The target is a hemerythrin domain-containing protein from Ferrovibrio sp.

Target sequence: MSATERYRLHHIELDALFDRVHHSLHNTAGESWARDLTRLLAEFTSRLSTHLSVEDHTLYPTLLAAGDRNLATMATRYQNEMGDLYKSYMEFWQRWRTSGALHREIDRFLPEARQIFARLRARIEREDRELYPLADQVLG

Starting binder sequence: SKKEDKKKLMKFVEKKLDEYFKDTKNPSKEDVFEAVRKIEPKKFLKKVDDGVDPDLVPTNKDFKEVVDKILKKHK

Structure prediction before any mutation:
Amino acid sequence: MSATERYRLHHIELDALFDRVHHSLHNTAGESWARDLTRLLAEFTSRLSTHLSVEDHTLYPTLLAAGDRNLATMATRYQNEMGDLYKSYMEFWQRWRTSGALHREIDRFLPEARQIFARLRARIEREDRELYPLADQVLG
Amino acid sequence: SKKEDKKKLMKFVEKKLDEYFKDTKNPSKEDVFEAVRKIEPKKFLKKVDDGVDPDLVPTNKDFKEVVDKILKKHK
């Protein structure tokens, strides 16, 4: 199996959560919307955190040790970028952690949420399309 | 306290991993991380009013710490 197969499977699971978040951000009707979204965000946060812990402590060390300059340069850039984005995401989660906050400031919440989730999804998609193919080519 | 509550949550995760690996010597780091991912987050996340207490949501570093403990215990 390819060196990146496990991490691609993680991305498929995260994609399902991204779809659920996207749906909730575009369907804000309902008495329980804010409570349900808050719980979904907590689930997403846990899943994101475990995935990034796996990548940081298994995948990225392997990529950096592979002996390929292009792969090491890309891997370093991707890891640093995702670290910064994770910090931004955790700040977003801190601001919006309760359904009351979401409900009171929905007009500020929705654009911010749409932006951070789009950034996360795009960054993960770049792994699938750019980093992982190079990793598989180098590691075989 | 919130620090004590987080310790209880991470102890729950550790207990589940200990059970999963009880008959396994020298599990790989990847296998332990994958087992962490299979623990359902809703069962260990504390609810606060209409949401989960963010101080109790485990972080990247929290998961690394528990994985390191499991790797050490099951050598």

All structures and binding outcomes described here are computed predictions, and none comes from an assay.

Trial 1 makes the substitution Phe63→Tyr in the binder's third helix, where the phenylalanine rests against the target's Ser49 and Thr50. It is predicted to have little effect on binding, and the starting design remains the running best. Tyrosine keeps this packing and adds a hydrogen bond to target Ser46. The ring probably does the useful work, with the hydroxyl merely trading water for another polar partner.

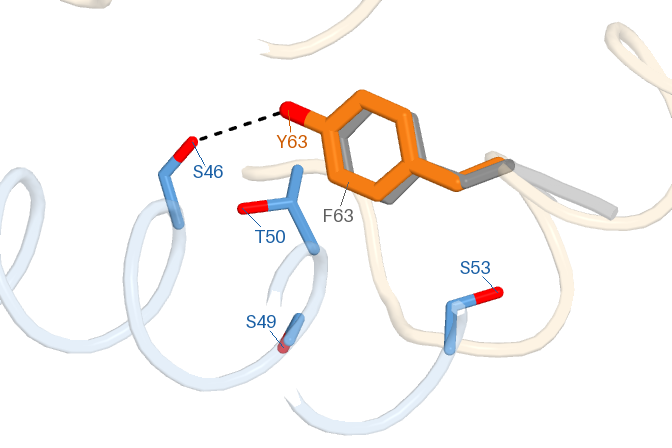
Phe63→Tyr beside target Ser46, Ser49, Thr50 and Ser53, with the old side chain in gray, the new one in orange and target residues in blue. The close-ups each come from a single predicted structure, whose polar contacts are dashed; the text follows the consensus of the predictions, so the two can differ.

Trial 2 tests Phe33→Leu in the binder's second helix, replacing a ring that lies across target Ser53, Val54, His57 and Thr58. With this substitution, recognition of the target is expected to deteriorate. No reliable binding arrangement emerges, so the leucine's contacts are unknown. A smaller aliphatic side chain may be unable to cover the patch as a flat ring does.

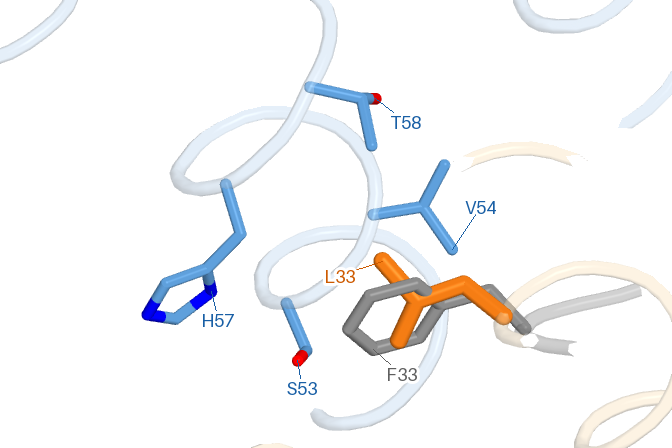
Phe33→Leu with target Ser53, Val54, His57 and Thr58.

Trial 3 introduces Asn60→Tyr in the third helix. The asparagine hydrogen-bonds with target Ser53, Asp56 and Tyr86, and also packs against Ser53 and Tyr86. What we expect to see is steady binding, and the running best stands. Tyrosine keeps a backbone hydrogen bond with target Ser53 and lies against Ser49, Ser53, His57 and Tyr86, so the wider packing plausibly offsets the lost polar contacts.

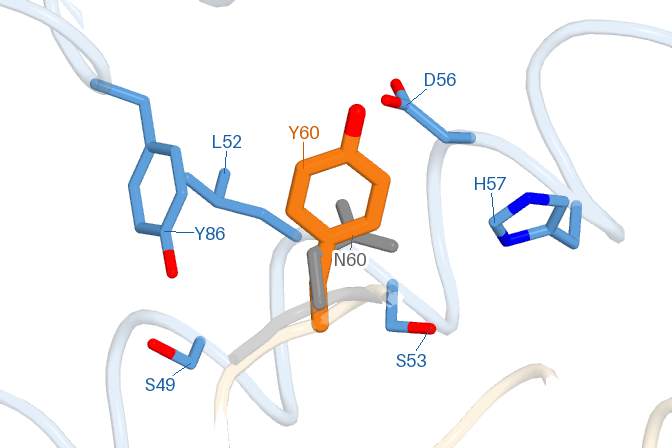
Asn60→Tyr with target Ser49, Leu52, Ser53, Asp56, His57 and Tyr86.

Trial 4 places Gly51→Ser in the loop after the binder's second helix, where the glycine only grazes target Thr38 and Arg97. The substitution leaves predicted binding essentially unchanged and is not retained. Serine finds no lasting partner on the target, which suggests a peripheral position with room for a small side chain.

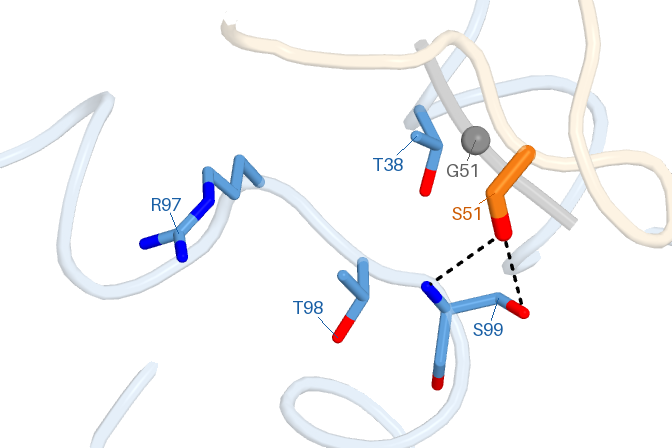
Gly51→Ser near target Thr38, Arg97, Thr98 and Ser99.

Trial 5 makes Glu34→Ser in the second helix. The glutamate forms a salt bridge with target Arg6 and a hydrogen bond with target His10. Should this substitution be made, predicted recognition will deteriorate. The binder sits differently on the target, and the serine makes no consistent contact. Short and uncharged, it probably cannot replace the carboxylate's hold on these residues.

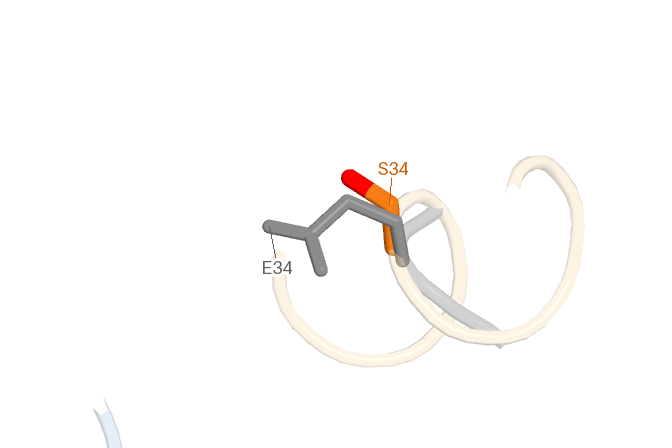
Glu34→Ser, with the old binder superimposed on the new pose and no target residue near enough to draw.

Trial 6 reverses a charge in the same helix with Glu30→Arg. The glutamate pairs with target Arg6, hydrogen-bonds to Tyr7 and leans on Thr58. If we introduce the arginine, what we see in the prediction is far looser binding. The variant has no dependable placement on the target. A likely cause is that attraction to target Arg6 gives way to repulsion.

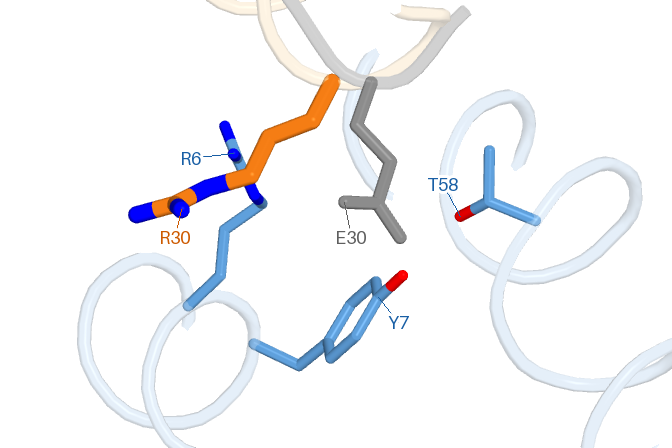
Glu30→Arg, overlaid on the earlier design's pose, with target Arg6, Tyr7 and Thr58.

Trial 7 tests Pro58→Gly in the loop leading into the binder's third helix, where the proline just brushes target Ser49. The substitution greatly weakens predicted binding, and the complex cannot be modelled with confidence. So slight a contact does not account for the loss. Proline restricts the backbone while glycine frees it, so the loop may lose a shape that positions its neighbours.

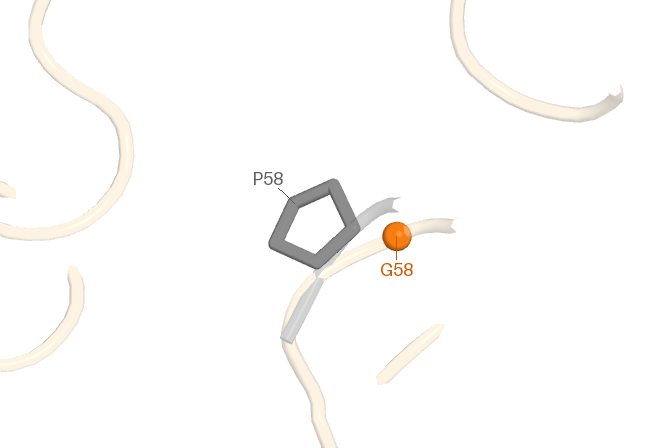
Pro58→Gly, overlaid on the earlier design's pose, with no target residue within drawing range.

Trial 8 makes Glu34→Leu, again removing the salt bridge to target Arg6 and the hydrogen bond to target His10. Recognition is expected to deteriorate. Leucine does pack against Arg6, but binder Asp31 loses its own salt bridge to that arginine, and binder Lys29 loses its hydrogen bond to the backbone of target His57. Together with the serine result, this suggests that the site needs the carboxylate and that nonpolar bulk is no substitute.

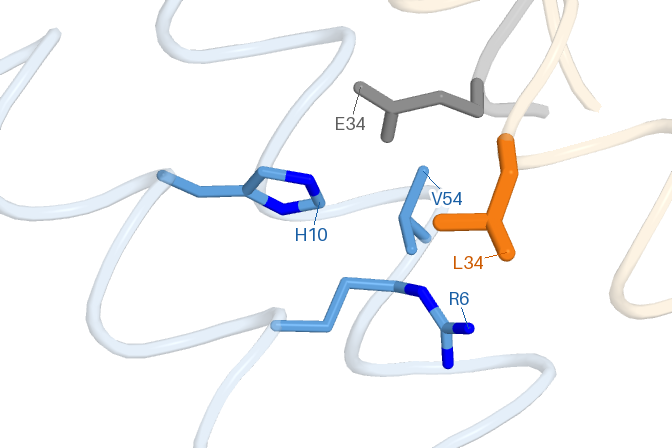
Glu34→Leu with target Arg6, His10 and Val54.

Trial 9 introduces Arg37→Phe in the second helix. The arginine forms a salt bridge with target Glu13, hydrogen-bonds to His10, packs on His10 and Thr50, and makes a backbone hydrogen bond with Arg47. What we expect to see is tighter binding, and the variant becomes the running best. Phenylalanine keeps the backbone bond and nestles among target His10, Glu13, Arg47, Thr50 and His51. Binder Glu34, Val36 and Val57 also gain packing, although binder Glu30 loses its bond to target Tyr7. Filling this site with a rigid ring appears to be worth more than the salt bridge, even though the surrounding residues are polar.

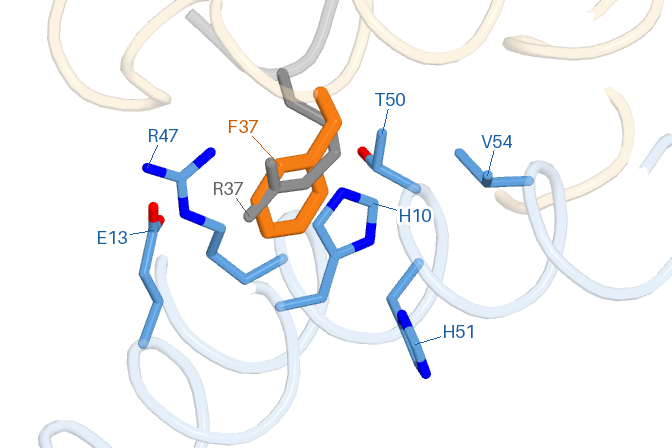
Arg37→Phe with target His10, Glu13, Arg47, Thr50, His51 and Val54.

Trial 10 adds Tyr20→Lys to the Phe37 design, at a position in the binder's first helix that has no regular contact with the target. The substitution improves predicted binding and is carried forward. Lysine makes no lasting contact either, and binder Val57 loses its packing against target Ala42, so the contacts do not explain the gain. An effect on the binder's own fold or overall charge is possible.

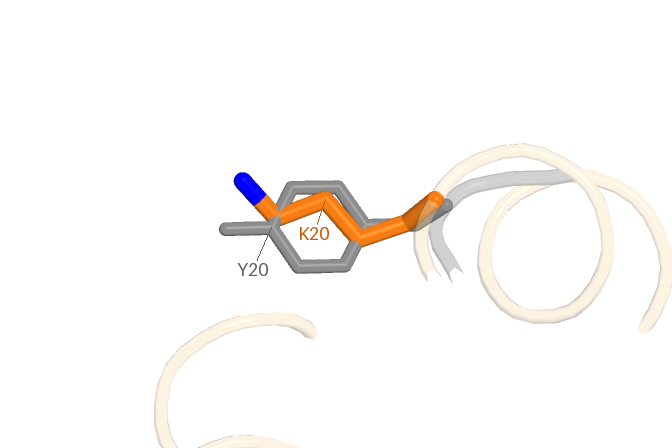
Tyr20→Lys, with no target residue close enough to appear.

Trial 11 tests Phe33→Val on the running best, which now carries Lys20 and Phe37. The ring at position 33 covers target Ser53, Val54, His57 and Thr58. Should valine take its place, predicted recognition will deteriorate sharply. Valine still touches target Val54, His57 and Thr58 but no longer reaches Ser53, which also loses a hydrogen bond with binder Asn60. New contacts from binder Val67 and Asp68 to target His57 do not compensate. As with leucine, the likely shortcoming is too little surface to fill the space left by the ring.

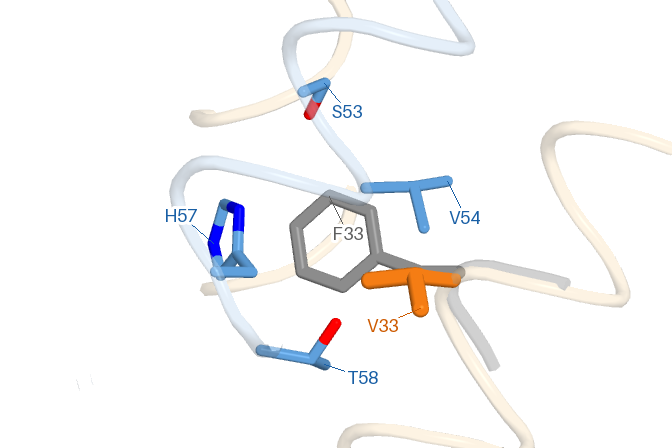
Phe33→Val with target Ser53, Val54, His57 and Thr58.

Trial 12 makes Phe37→Asp, replacing the ring that sits among target His10, Glu13, Arg47, Thr50 and His51. Here the prediction shows much looser binding, with no trustworthy docked structure. Aspartate lacks the reach of both arginine and phenylalanine, so it probably leaves the site unfilled while bringing a negative charge toward target Glu13.

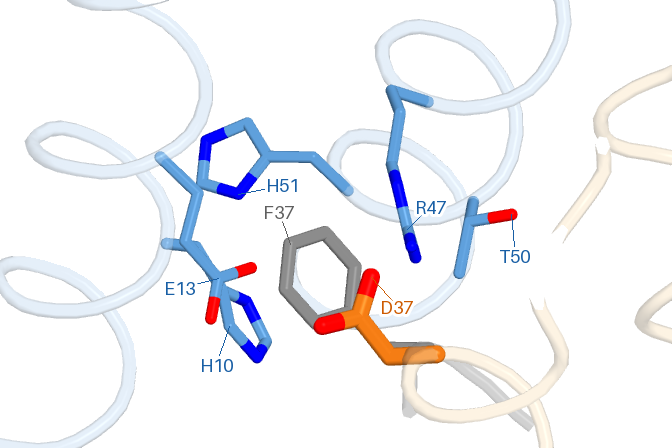
Phe37→Asp with target His10, Glu13, Arg47, Thr50 and His51.

Trial 13 introduces Lys29→Tyr near the start of the second helix. The lysine hydrogen-bonds to the backbone of target His57 and lies along His57 and Thr58. The substitution is predicted to weaken binding. Tyrosine keeps only the packing on His57, and elsewhere binder Glu30 regains a salt bridge with target Arg6 while binder Val57 comes away from target Ser46. The flexible lysine seems better able to deliver a donor to the backbone carbonyl.

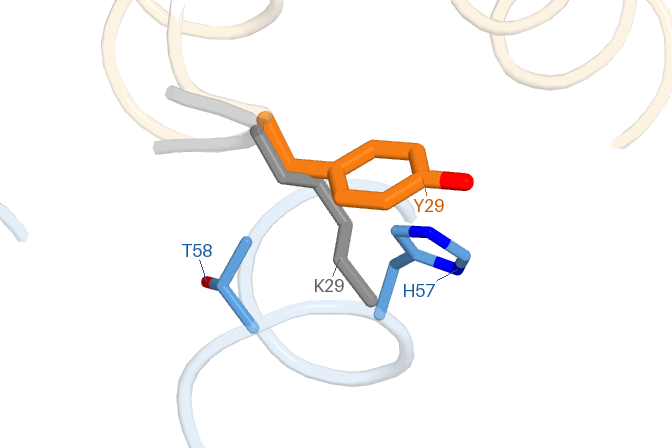
Lys29→Tyr with target His57 and Thr58.

Trial 14 tests Lys42→Arg in the second helix, where the lysine makes only glancing contact with target Glu43. With this substitution, recognition is expected to continue largely unaltered, and the running best stands. Arginine packs against Glu43 and forms a salt bridge with it, but also approaches the positive charge of target Arg20. Attraction and repulsion may roughly cancel.

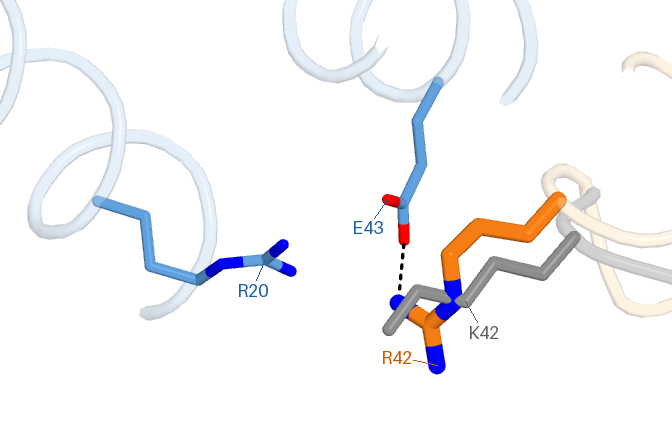
Lys42→Arg with target Arg20 and Glu43.

Trial 15 makes Glu40→Ala in the second helix, removing a side chain that only skims target Arg47. What we expect to see is far tighter binding, and this variant becomes the running best. The alanine itself hardly meets the target, just grazing Ser46, but the contacts around it shift. Binder Phe44 now packs on target Ala42 and Ser46, and binder Asp55 hydrogen-bonds to target Gln94. Packing is lost between binder Val36 and target Thr50, binder Pro41 and target Glu43, and binder Val57 and target Trp93. Removing a long, charged side chain that lacks a firm partner may let the helix settle more favorably, and alanine also suits helical structure.

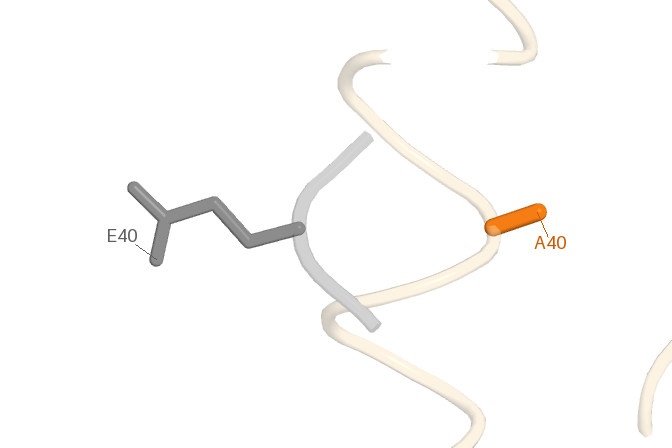
Glu40→Ala, with the old binder superimposed on the new pose and no target residue near enough to draw.

Trial 16 introduces Lys38→Gln into the design carrying Lys20, Phe37 and Ala40. This second-helix lysine lies at the edge of contact with target Arg47. The substitution has no appreciable effect on predicted binding and is not kept. Glutamine only brushes target Glu13 and Arg47. Binder Pro41 gains packing on target Thr50, and binder Leu45 trades target Ala42 for Arg39. The charge at position 38 appears to matter little.

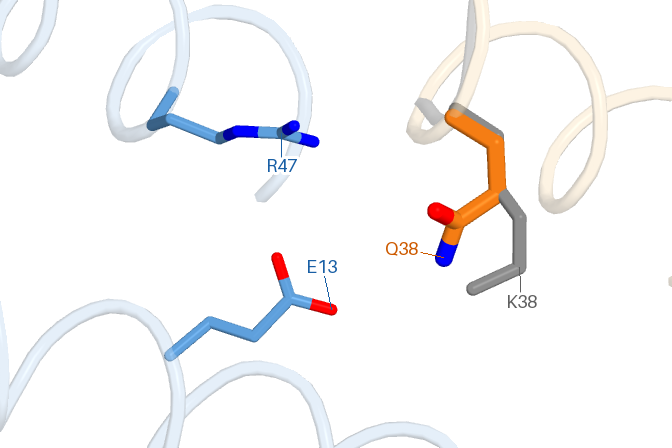
Lys38→Gln with target Glu13 and Arg47.

Trial 17 tests Leu45→Val farther along the second helix, where the leucine packs against target Ala42 and Glu43. Should this substitution be made, predicted recognition will deteriorate greatly. Valine reaches only Glu43. Binder Val48 takes up contact with target Ala42, and some packing is gained elsewhere, but binder Phe33 slips off target Ser53 and binder Asp55 loses its bond to target Gln94. Shorter than leucine and less suited to a helix, valine may alter how the whole helix lies on the target.

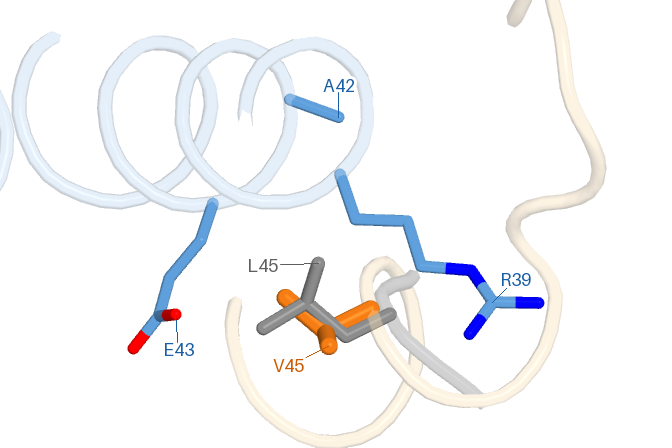
Leu45→Val with target Arg39, Ala42 and Glu43.

Trial 18 makes Asp49→Ser near the end of the second helix, where the aspartate forms a salt bridge with target Arg39. The prediction shows looser binding. Serine has no stable contact with the target, binder Asp53 loses its salt bridge to target Arg97, and binder Leu45 leaves target Ala42, though it gains a backbone hydrogen bond with Arg39. The aspartate's ion pair probably helps secure this end of the helix and the loop that follows.

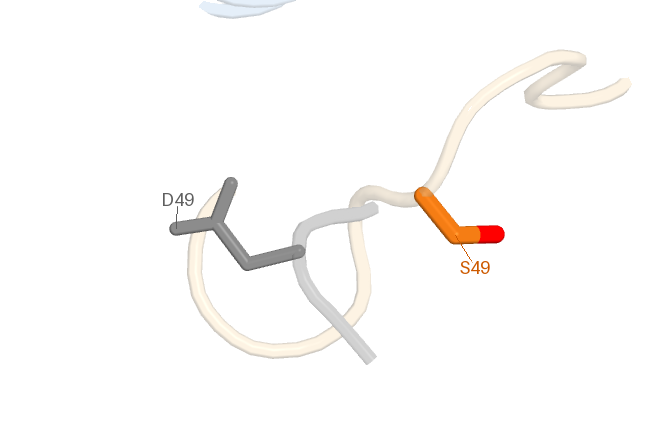
Asp49→Ser, with the old binder superimposed on the new pose and no target residue within drawing range.

The best design overall comes from trial 15 and carries Tyr20→Lys, Arg37→Phe and Glu40→Ala. Its interface is modelled with confidence, and it is predicted to bind far better than the starting design.

Final binder sequence: SKKEDKKKLMKFVEKKLDEKFKDTKNPSKEDVFEAVFKIAPKKFLKKVDDGVDPDLVPTNKDFKEVVDKILKKHK

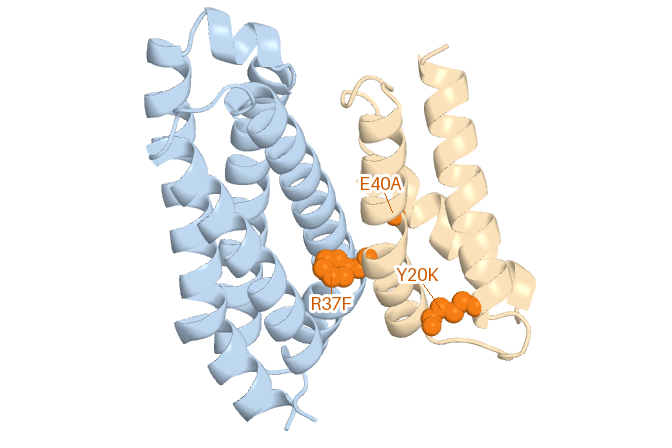
The final complex, with the target in pale blue, the binder in pale orange and the side chains that differ from the start as orange spheres.

For this target, the predictions favor a binder whose second helix presents aromatic rings at its core and acidic side chains toward either end. Binder Phe33 covers target Ser53, Val54, His57 and Thr58, while binder Phe37 fills the site lined by target His10, Glu13, Arg47, Thr50 and His51. Binder Leu45 supplies the nonpolar reach to span target Ala42 and Glu43, and a small alanine is preferred to glutamate at binder position 40. At one end, binder Glu34 engages target Arg6 and His10, with binder Asp31 also pairing with Arg6, and binder Lys29 bonds to the backbone of target His57. At the other, binder Asp49 pairs with target Arg39, and binder Asp53, never itself varied, pairs with target Arg97.

Away from direct contact, the predictions favor lysine over tyrosine at binder position 20 and proline over glycine at 58. Binder positions 38, 42, 51, 60 and 63 tolerate the substitutions tried, and an extra hydrogen bond or salt bridge there brings no clear predicted gain. The changes to avoid in the binder are smaller aliphatic side chains at 33 or 45, aspartate at 37, tyrosine at 29, a positive charge at 30, and loss of the carboxylate at 34 or 49.